# Minibinder design against a Nocardia DUF4254 domain-containing protein

The target was a DUF4254 domain-containing protein from Nocardia.

Target sequence: MNNTCPDPYPLPGKDLLLAACRGMPMLDPTHPMLDAAAELAKVHETREVTATCDGVKLALRRMELIRVIDEWIAQVAPPPFPAATLHTETVGQIVDRLAQLTNQTFIALAHAPADLYQDSWARLWDLASGYQDLIDELHNRTRRLPSTFLDLW

Starting binder sequence: DRREIIQKLWKRMFTLSEALISIASSSSGSSSVEKAYEIVVKAYYVLEKLLERYPKRIASGDDDDDVEELAELAERLLREAEEELEENRRRS

This is the structural model for those sequences.
Amino acid sequence: MNNTCPDPYPLPGKDLLLAACRGMPMLDPTHPMLDAAAELAKVHETREVTATCDGVKLALRRMELIRVIDEWIAQVAPPPFPAATLHTETVGQIVDRLAQLTNQTFIALAHAPADLYQDSWARLWDLASGYQDLIDELHNRTRRLPSTFLDLW
Amino acid sequence: DRREIIQKLWKRMFTLSEALISIASSSSGSSSVEKAYEIVVKAYYVLEKLLERYPKRIASGDDDDDVEELAELAERLLREAEEELEENRRRS
């Protein structure tokens, strides 16, 4: 057997997450976090073209999608070691920022001077790389996530 | 200009991606859909490299044939995927 068994619940890497935020379709059974990321990206896209339309509804949907991601992460991430470093944001919050910045980078490609586009692209890539570092540390149990609002229930 | 071409290629890929999801939802296991999806995945990674290389070309000031070659490759791949999807529609 040439292949090793993968972890039962692998956290998606930055390449898959970026693809989801950018709208890349998945033909195989979808991953709950990637599905939520793709929908977050559409929420941010809608907010940009619907400046005054039902902003409360979009904000509520955005918060729900963040919650969906954080619930899934709570189910699959291994418990951290006691000495694990506390992270400042939840995974859902980071994915939300990735989705927003993905849309902003496409807007910059369309309308911004080239150096401002380069800055936007670099910021997106830095955030994606930080996400990758975070999931690696979650797998290694050396990072722990902050409490969410919904954890209080 | 080249920025406009990049934007059009990304939009074209998005449109194709939405069509593929719609077809996959209504008919599973189609070889044309799977073939088109594989081509779109290849186009996605070509376009991602183009997004990275475009701003670096401006910063370097060098004439970078890679940007032109990547754009041409992405266009060809997207055309191939669209032809597979069109062929699927004509058969269904």
């Amino acid at each position: 057997m040439n292949n090793t068994c993968p972890d039962p619940y692998p956290l998606p890497g930055k390449d898959l997450l970026l693809a989801a935020c950018r709208g890349m379709p998945m033909l195989d059974p979808t991953h709950p976090m990637l599905d939520a990321a793709a929908e977050l990206a559409k929420v941010h896209e809608t907010r940009e073209v619907t400046a005054t339309c039902d902003g409360v509804k979009l904000a509520l949907r955005r918060m729900e999608l963040i919650r969906v991601i954080d619930e899934w992460i709570a189910q699959v991430a291994p418990p951290p070691f006691p000495a694990a470093t506390l992270h400042t944001e939840t995974v859902g919050q980071i994915v939300d920022r990735l989705a927003q910045l993905t849309n902003q980078t496409f807007i910059a490609l369309a309308h911004a001077p080239a150096d401002l586009y380069q800055d936007s692209w670099a910021r997106l890539w830095d955030l994606a790389s930080g996400y990758q570092d975070l999931i690696d540390e979650l797998h290694n149990r050396t990072r722990r996530l902050p409490s969410t609002f919904l954890d209080l229930w | 200009d080249r920025r406009e071409i990049i934007q059009k290629l990304w939009k074209r890929m998005f449109t194709l991606s939405e069509a593929l999801i719609s077809i996959a939802s209504s008919s599973s296991g189609s070889s044309s859909v799977e073939k088109a999806y594989e081509i779109v995945v290849k186009a996605y990674y070509v376009l991602e490299k183009l997004l990275e290389r475009y701003p670096k070309r401006i910063a370097s000031g060098d004439d970078d044939d890679d940007v032109e070659e990547l754009a041409e490759l992405a266009e060809r791949l997207l055309r191939e995927a669209e032809e597979e999807l069109e062929e699927n529609r004509r058969r269904s």

All structures and binding effects described here were computed, and none was measured.

## The tyrosines of helix 2

The first candidate, Y37L, was expected to be a much weaker binder than the starting design. In the binder's helix 2, Y37 had rested against target loop residues P25 and L27 and formed a hydrogen bond to the backbone of P25. Leucine, which is shorter and has no hydroxyl, kept no stable contact with the target, and binder F14 also lost touch with target R22. The position probably needed the reach and polar tip of tyrosine to hold this loop.

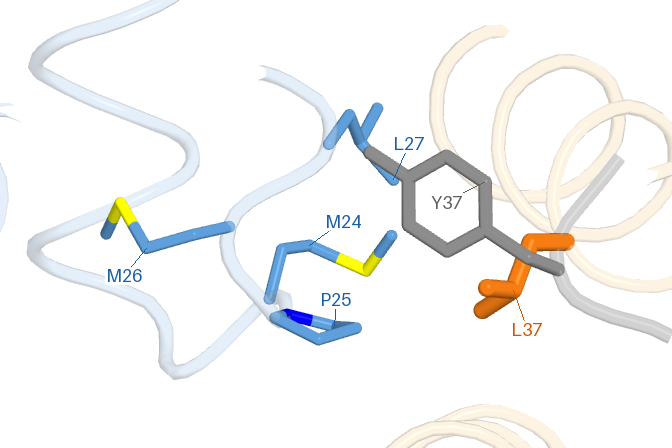
Y37L beside target M24, P25, M26 and L27, with the old side chain in gray, the new one in orange and the target's residues in blue. Only one of the repeated predictions is pictured each time, with dashes for its possible hydrogen bonds; only those that persist from model to model count as bonds in the text.

With Y44F, the modelled interface deteriorated sharply. Binder Y44, two turns farther along helix 2, had lain against target A19, R22 and M24, with hydrogen bonds to R22 and to the backbone of A19. Phenylalanine kept the ring and removed only the hydroxyl, yet the complex could no longer be modelled reliably. This suggested that the hydroxyl's hydrogen bonding was central to placing the binder.

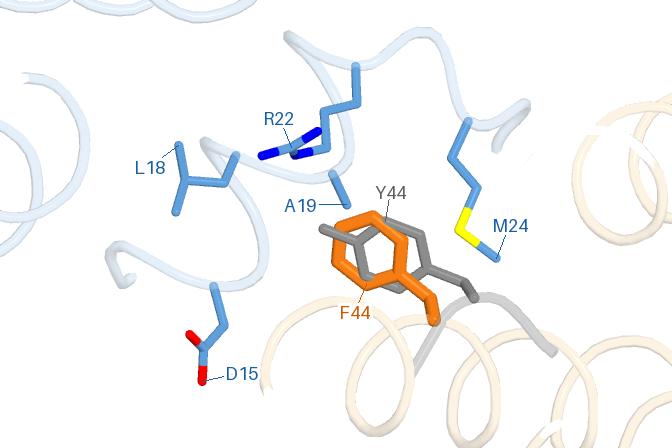
Y44F with target D15, L18, A19, R22 and M24.

Y54K was predicted to diminish binding greatly. At the end of helix 2, binder Y54 had leaned on target Y117, and with lysine there, no dependable binding arrangement emerged. A flexible, charged chain was probably a poor substitute for the broad, flat surface that one aromatic ring offers another. The starting design remained the running best.

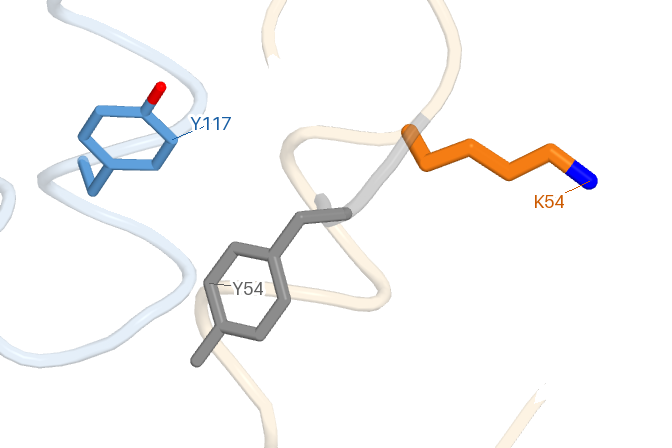
Y54K near target Y117, with the variant superimposed on the earlier design's pose.

## The loop after helix 2 and the face of helix 1

The replacement R57P, in the binder loop following helix 2, was predicted to be beneficial. Neither arginine nor proline made a lasting contact with the target, so contacts did not explain the gain. Proline restricts the backbone, and it may have steadied the stretch that presented binder Y54 and P55 to the target. This candidate became the running best, and R57P was carried forward.

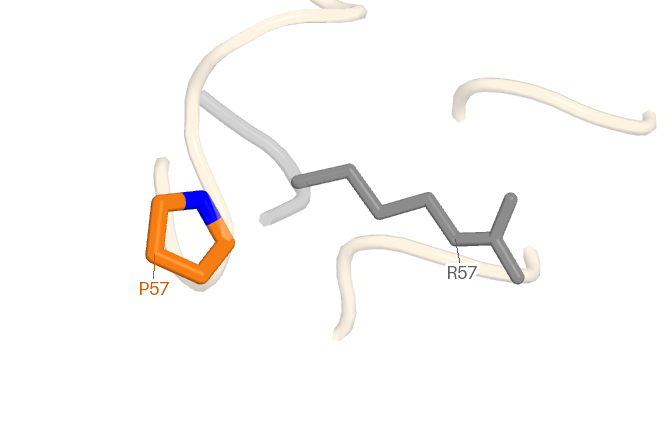
R57P, with no target residue near enough to be shown.

Q7V gave a poorer predicted binder than the running best. Binder Q7, in helix 1, had sat against target L109 and A110, and valine touched the same residues. The differences lay elsewhere: binder S17 gained a hydrogen bond to the backbone of target G23, while binder V40 and Y45 met target P25 and M24, respectively. However, binder F14 and E48 no longer nestled against target R22, and binder P55 lost target Q118. Valine branches close to the backbone and suits a helix less well than glutamine, so it may have shifted how the binder sat.

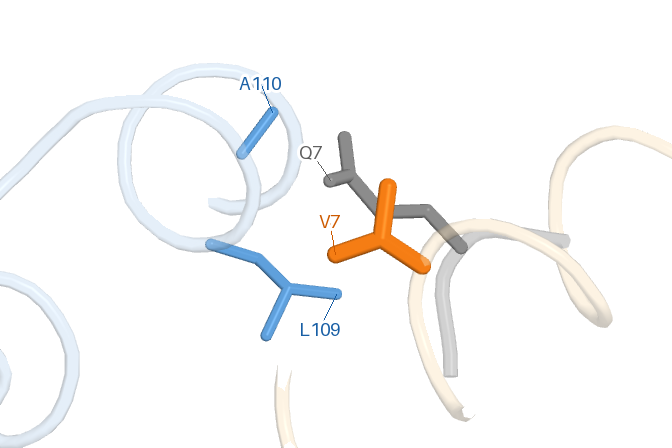
Q7V next to target L109 and A110.

The candidate with S17W was expected to be a far weaker binder. Serine at this helix 1 position had touched target P25, whereas tryptophan reached both M24 and P25. Despite that wider contact, binder E48 lost its close fit against target R22. The large indole probably crowded the target loop and disturbed the neighbouring interface, a reminder that added hydrophobic surface helps only where there is room for it.

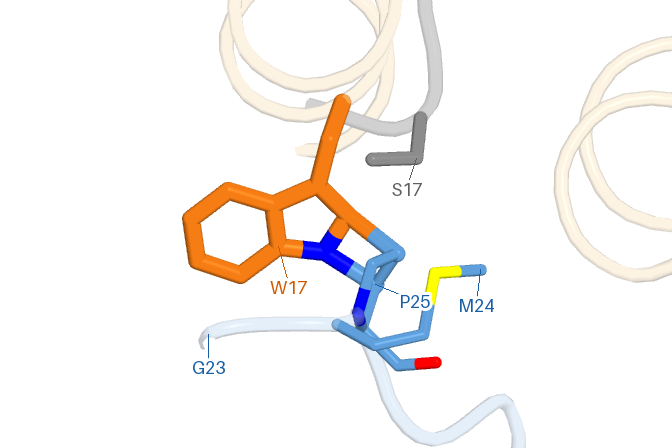
S17W alongside target G23, M24 and P25.

The modelled interface also deteriorated with P55I. Binder P55, just past helix 2, had rested on target Y117 and Q118. Isoleucine kept these partners, reached target W121 and formed a hydrogen bond from its own backbone to Q118. Farther away, binder R3 met target Y117, binder S17 bonded to the backbone of target G23, and binder V40 touched target P25.

Against those gains, binder L51 lost its backbone hydrogen bond to target Y117, and binder I21 and E48 lost their packing with target P25 and R22, respectively. Proline may have held the end of the helix in a shape that suited the whole interface. The running best still carried only R57P.

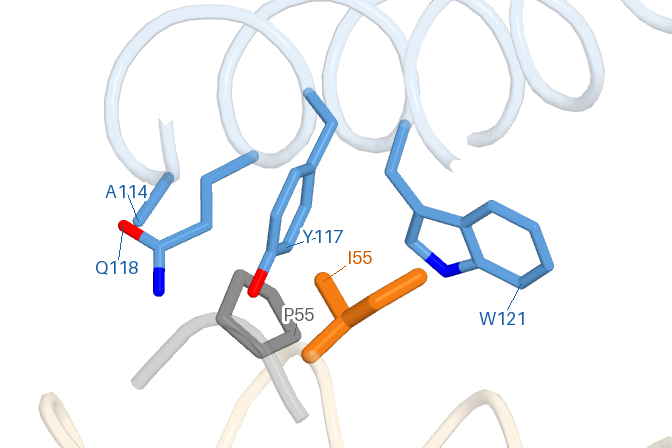
P55I among target A114, Y117, Q118 and W121.

## The start of helix 1 and the far half of helix 2

R3V was predicted to be neutral. Near the start of helix 1, binder R3 had touched target L109 and formed hydrogen bonds to the backbones of L109 and A112. Valine kept the nonpolar contact with L109 but could not make those bonds. Binder Q7 also lost target L109, while binder Y45 picked up target D15. The arginine's hydrogen bonds therefore appeared dispensable, at least when a nonpolar side chain took its place. The replacement was not kept.

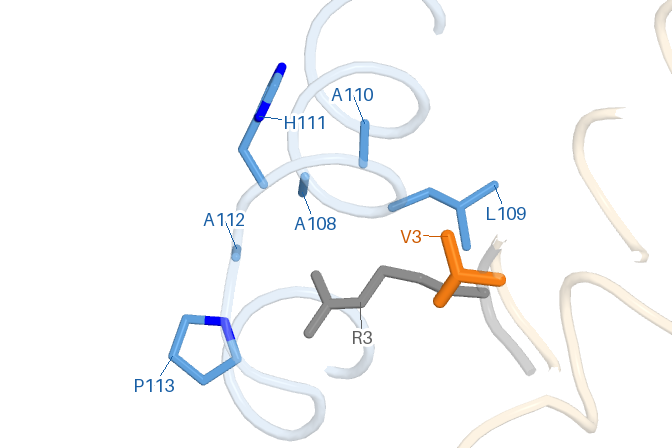
R3V beside target A108, L109, A110, H111, A112 and P113.

Y44W was predicted to be strongly deleterious. In the running best, binder Y44 fitted against target A19, R22 and M24 and was hydrogen bonded to R22. With tryptophan, the binder had no reliable placement on the target. Indole can donate a hydrogen bond, but it is wider than tyrosine's ring and has no oxygen to accept one. Together with Y44F, this suggested that an aromatic ring alone was not enough.

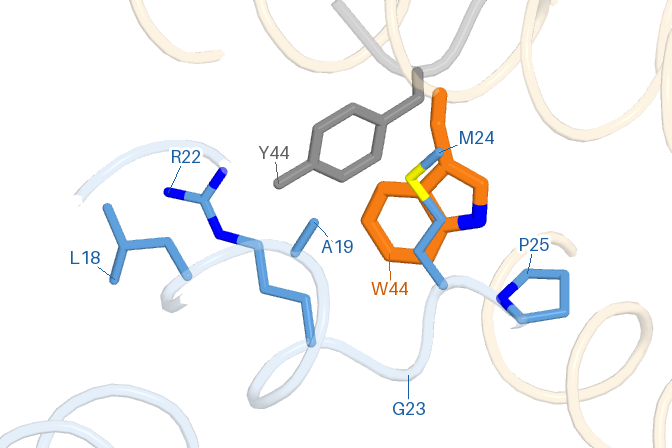
Y44W with target L18, A19, R22, G23, M24 and P25.

A much poorer predicted binder resulted from L51P. The backbone of binder L51, late in helix 2, had been hydrogen bonded to target Y117, and the proline variant yielded no trustworthy model of the complex. Proline lacks the amide hydrogen that a helix uses internally and tends to kink it. It probably distorted the segment facing Y117, so the rigidity that may have helped at loop position 57 was a liability within the helix.

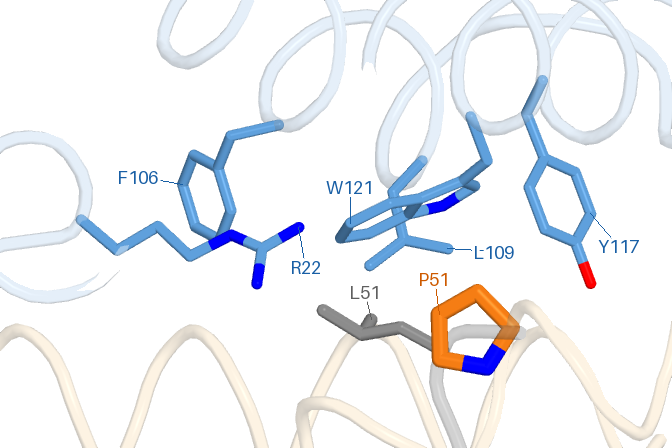
L51P near target R22, F106, L109, Y117 and W121.

P55D was predicted to diminish binding severely. Binder P55 had made contact with target Y117 and Q118, but with aspartate the docking of the binder became uncertain. Like isoleucine, aspartate removed proline's backbone constraint. It also put a charge where a nonpolar ring had met the target, which may explain why it fared worse than P55I.

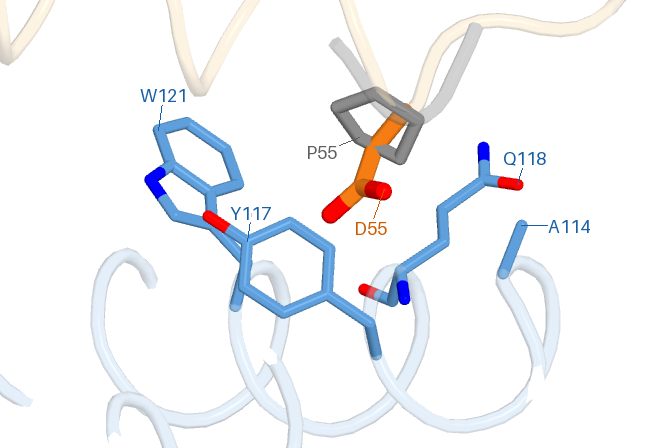
P55D with target A114, Y117, Q118 and W121, the variant overlaid on the earlier design's pose.

With R3E, the modelled interface deteriorated badly. Binder R3 had contacted target L109 and bonded to the backbones of L109 and A112, whereas the glutamate variant could not be placed with confidence. Since valine had been tolerated, losing those bonds was unlikely to be the whole cause. This part of the target is the end of a helix, where exposed carbonyl oxygens carry partial negative charge, and they may have repelled the carboxylate. The running best was unchanged.

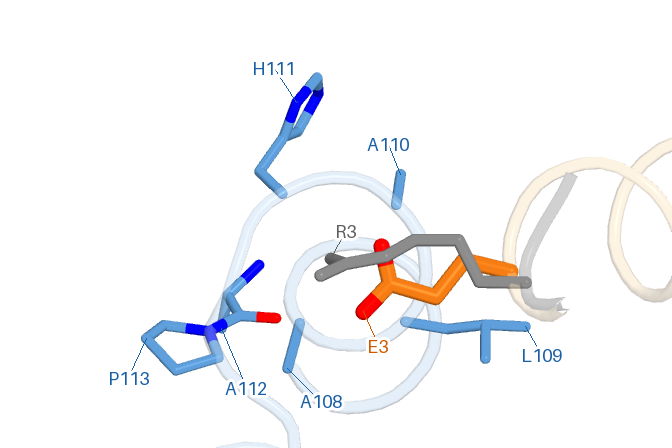
R3E laid over the earlier design's pose, with target A108, L109, A110, H111, A112 and P113.

## Around target residues 19 to 27

A24L left predicted binding essentially unchanged. Binder A24, toward the end of helix 1, had only grazed target L27, and leucine made fuller contact with it. The pairing was chemically reasonable, but it lay at the edge of the interface and perhaps buried too little surface to matter. Alanine was retained.

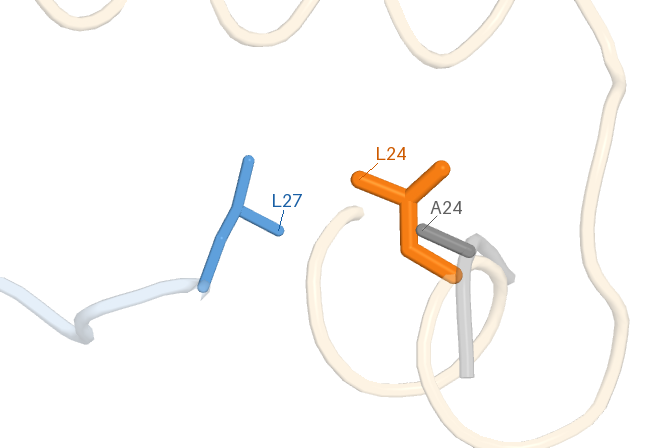
A24L next to target L27.

Y37F was expected to be a far weaker binder. In the running best, binder Y37 lay against target M24 and L27 and donated a hydrogen bond to the backbone of P25. Without the hydroxyl, no convincing complex was obtained. Both leucine and phenylalanine had now fared badly here, which pointed to that hydrogen bond as an anchor that hydrophobic contact could not replace.

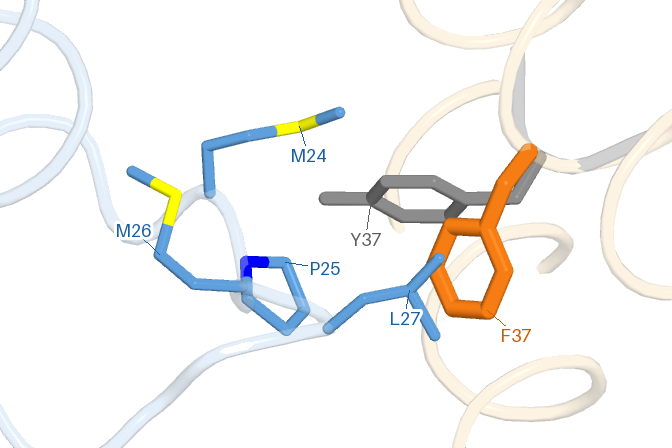
Y37F set onto the earlier design's pose, with target M24, P25, M26 and L27.

The replacement Y44L was predicted to be highly deleterious. It removed both the ring with which binder Y44 met target A19, R22 and M24 and the hydroxyl that bonded to R22, and the binder's position was left unresolved. Phenylalanine, tryptophan and leucine differ widely in size, but all lack that hydroxyl, making it the likeliest common explanation.

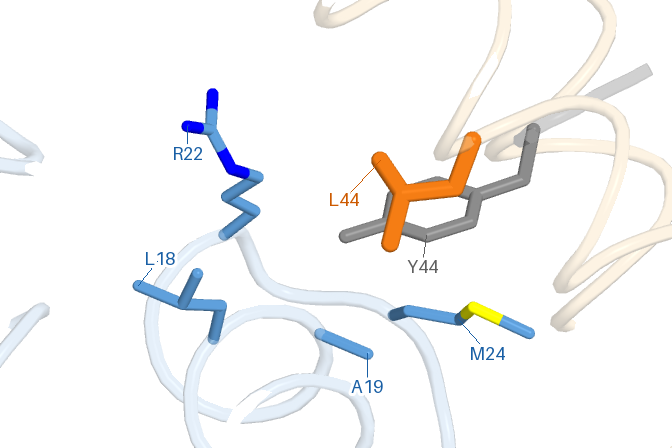
Y44L beside target L18, A19, R22 and M24.

With F14L, the modelled interface improved. Binder F14, in the middle of helix 1, had pressed against target R22 and G23, while leucine only brushed R22, G23 and M24. The lighter contacts did not themselves explain the gain. A smaller side chain that is well suited to helices may have let the target loop settle more comfortably against the binder. This candidate became the running best.

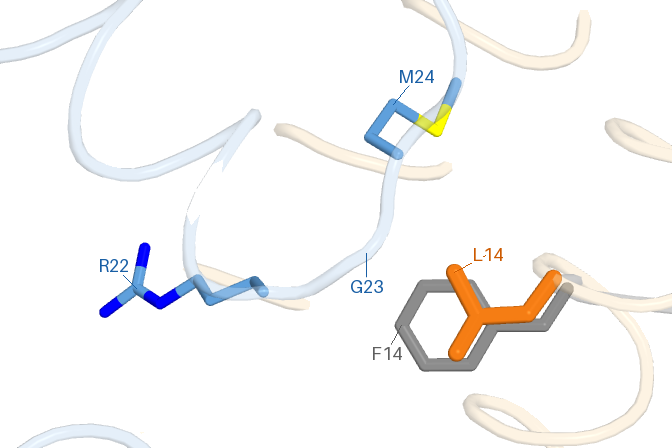
F14L with target R22, G23 and M24.

## The resulting complex

The best design overall combined R57P and F14L. It was a much better predicted binder than the starting design, and its interface was modelled with confidence.

Final binder sequence: DRREIIQKLWKRMLTLSEALISIASSSSGSSSVEKAYEIVVKAYYVLEKLLERYPKPIASGDDDDDVEELAELAERLLREAEEELEENRRRS

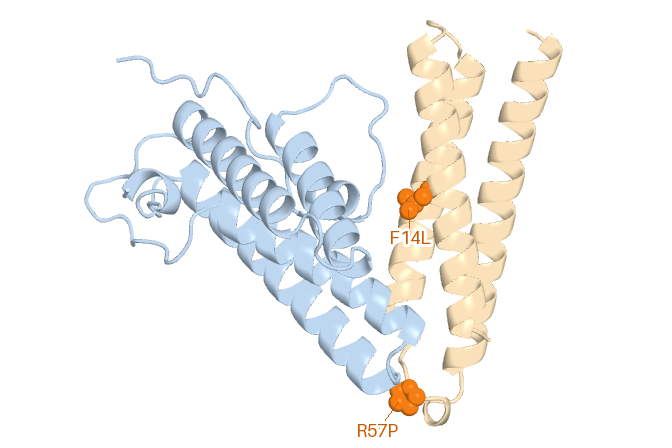
The whole final complex, with the target in pale blue, the binder in pale orange and the side chains that differ from the start as orange spheres.

## What the predictions favor on this target

Along target residues 19 to 27, the predictions favored tyrosine at binder positions 37 and 44, with hydroxyls bonded to the target's P25 backbone and R22, respectively. Around them, binder W10 lay against target R22 and F106, binder E48 formed a salt bridge with R22, and binder M13, S17, I21 and E34 lined the target loop, although of these only S17 was varied. Modest side chains were preferred nearby, with serine over tryptophan at binder position 17 and leucine over phenylalanine at 14.

Around target Y117, the predictions favored an intact binder helix through L51, aromatic Y54 rather than lysine, and prolines at loop positions 55 and 57. Near target L109, glutamine was preferred to valine at binder position 7, while position 3 accepted arginine or valine. The changes to avoid were removing the hydroxyl at 37 or 44, adding a large ring at 17, putting proline inside helix 2, and introducing an acid at 3 or 55.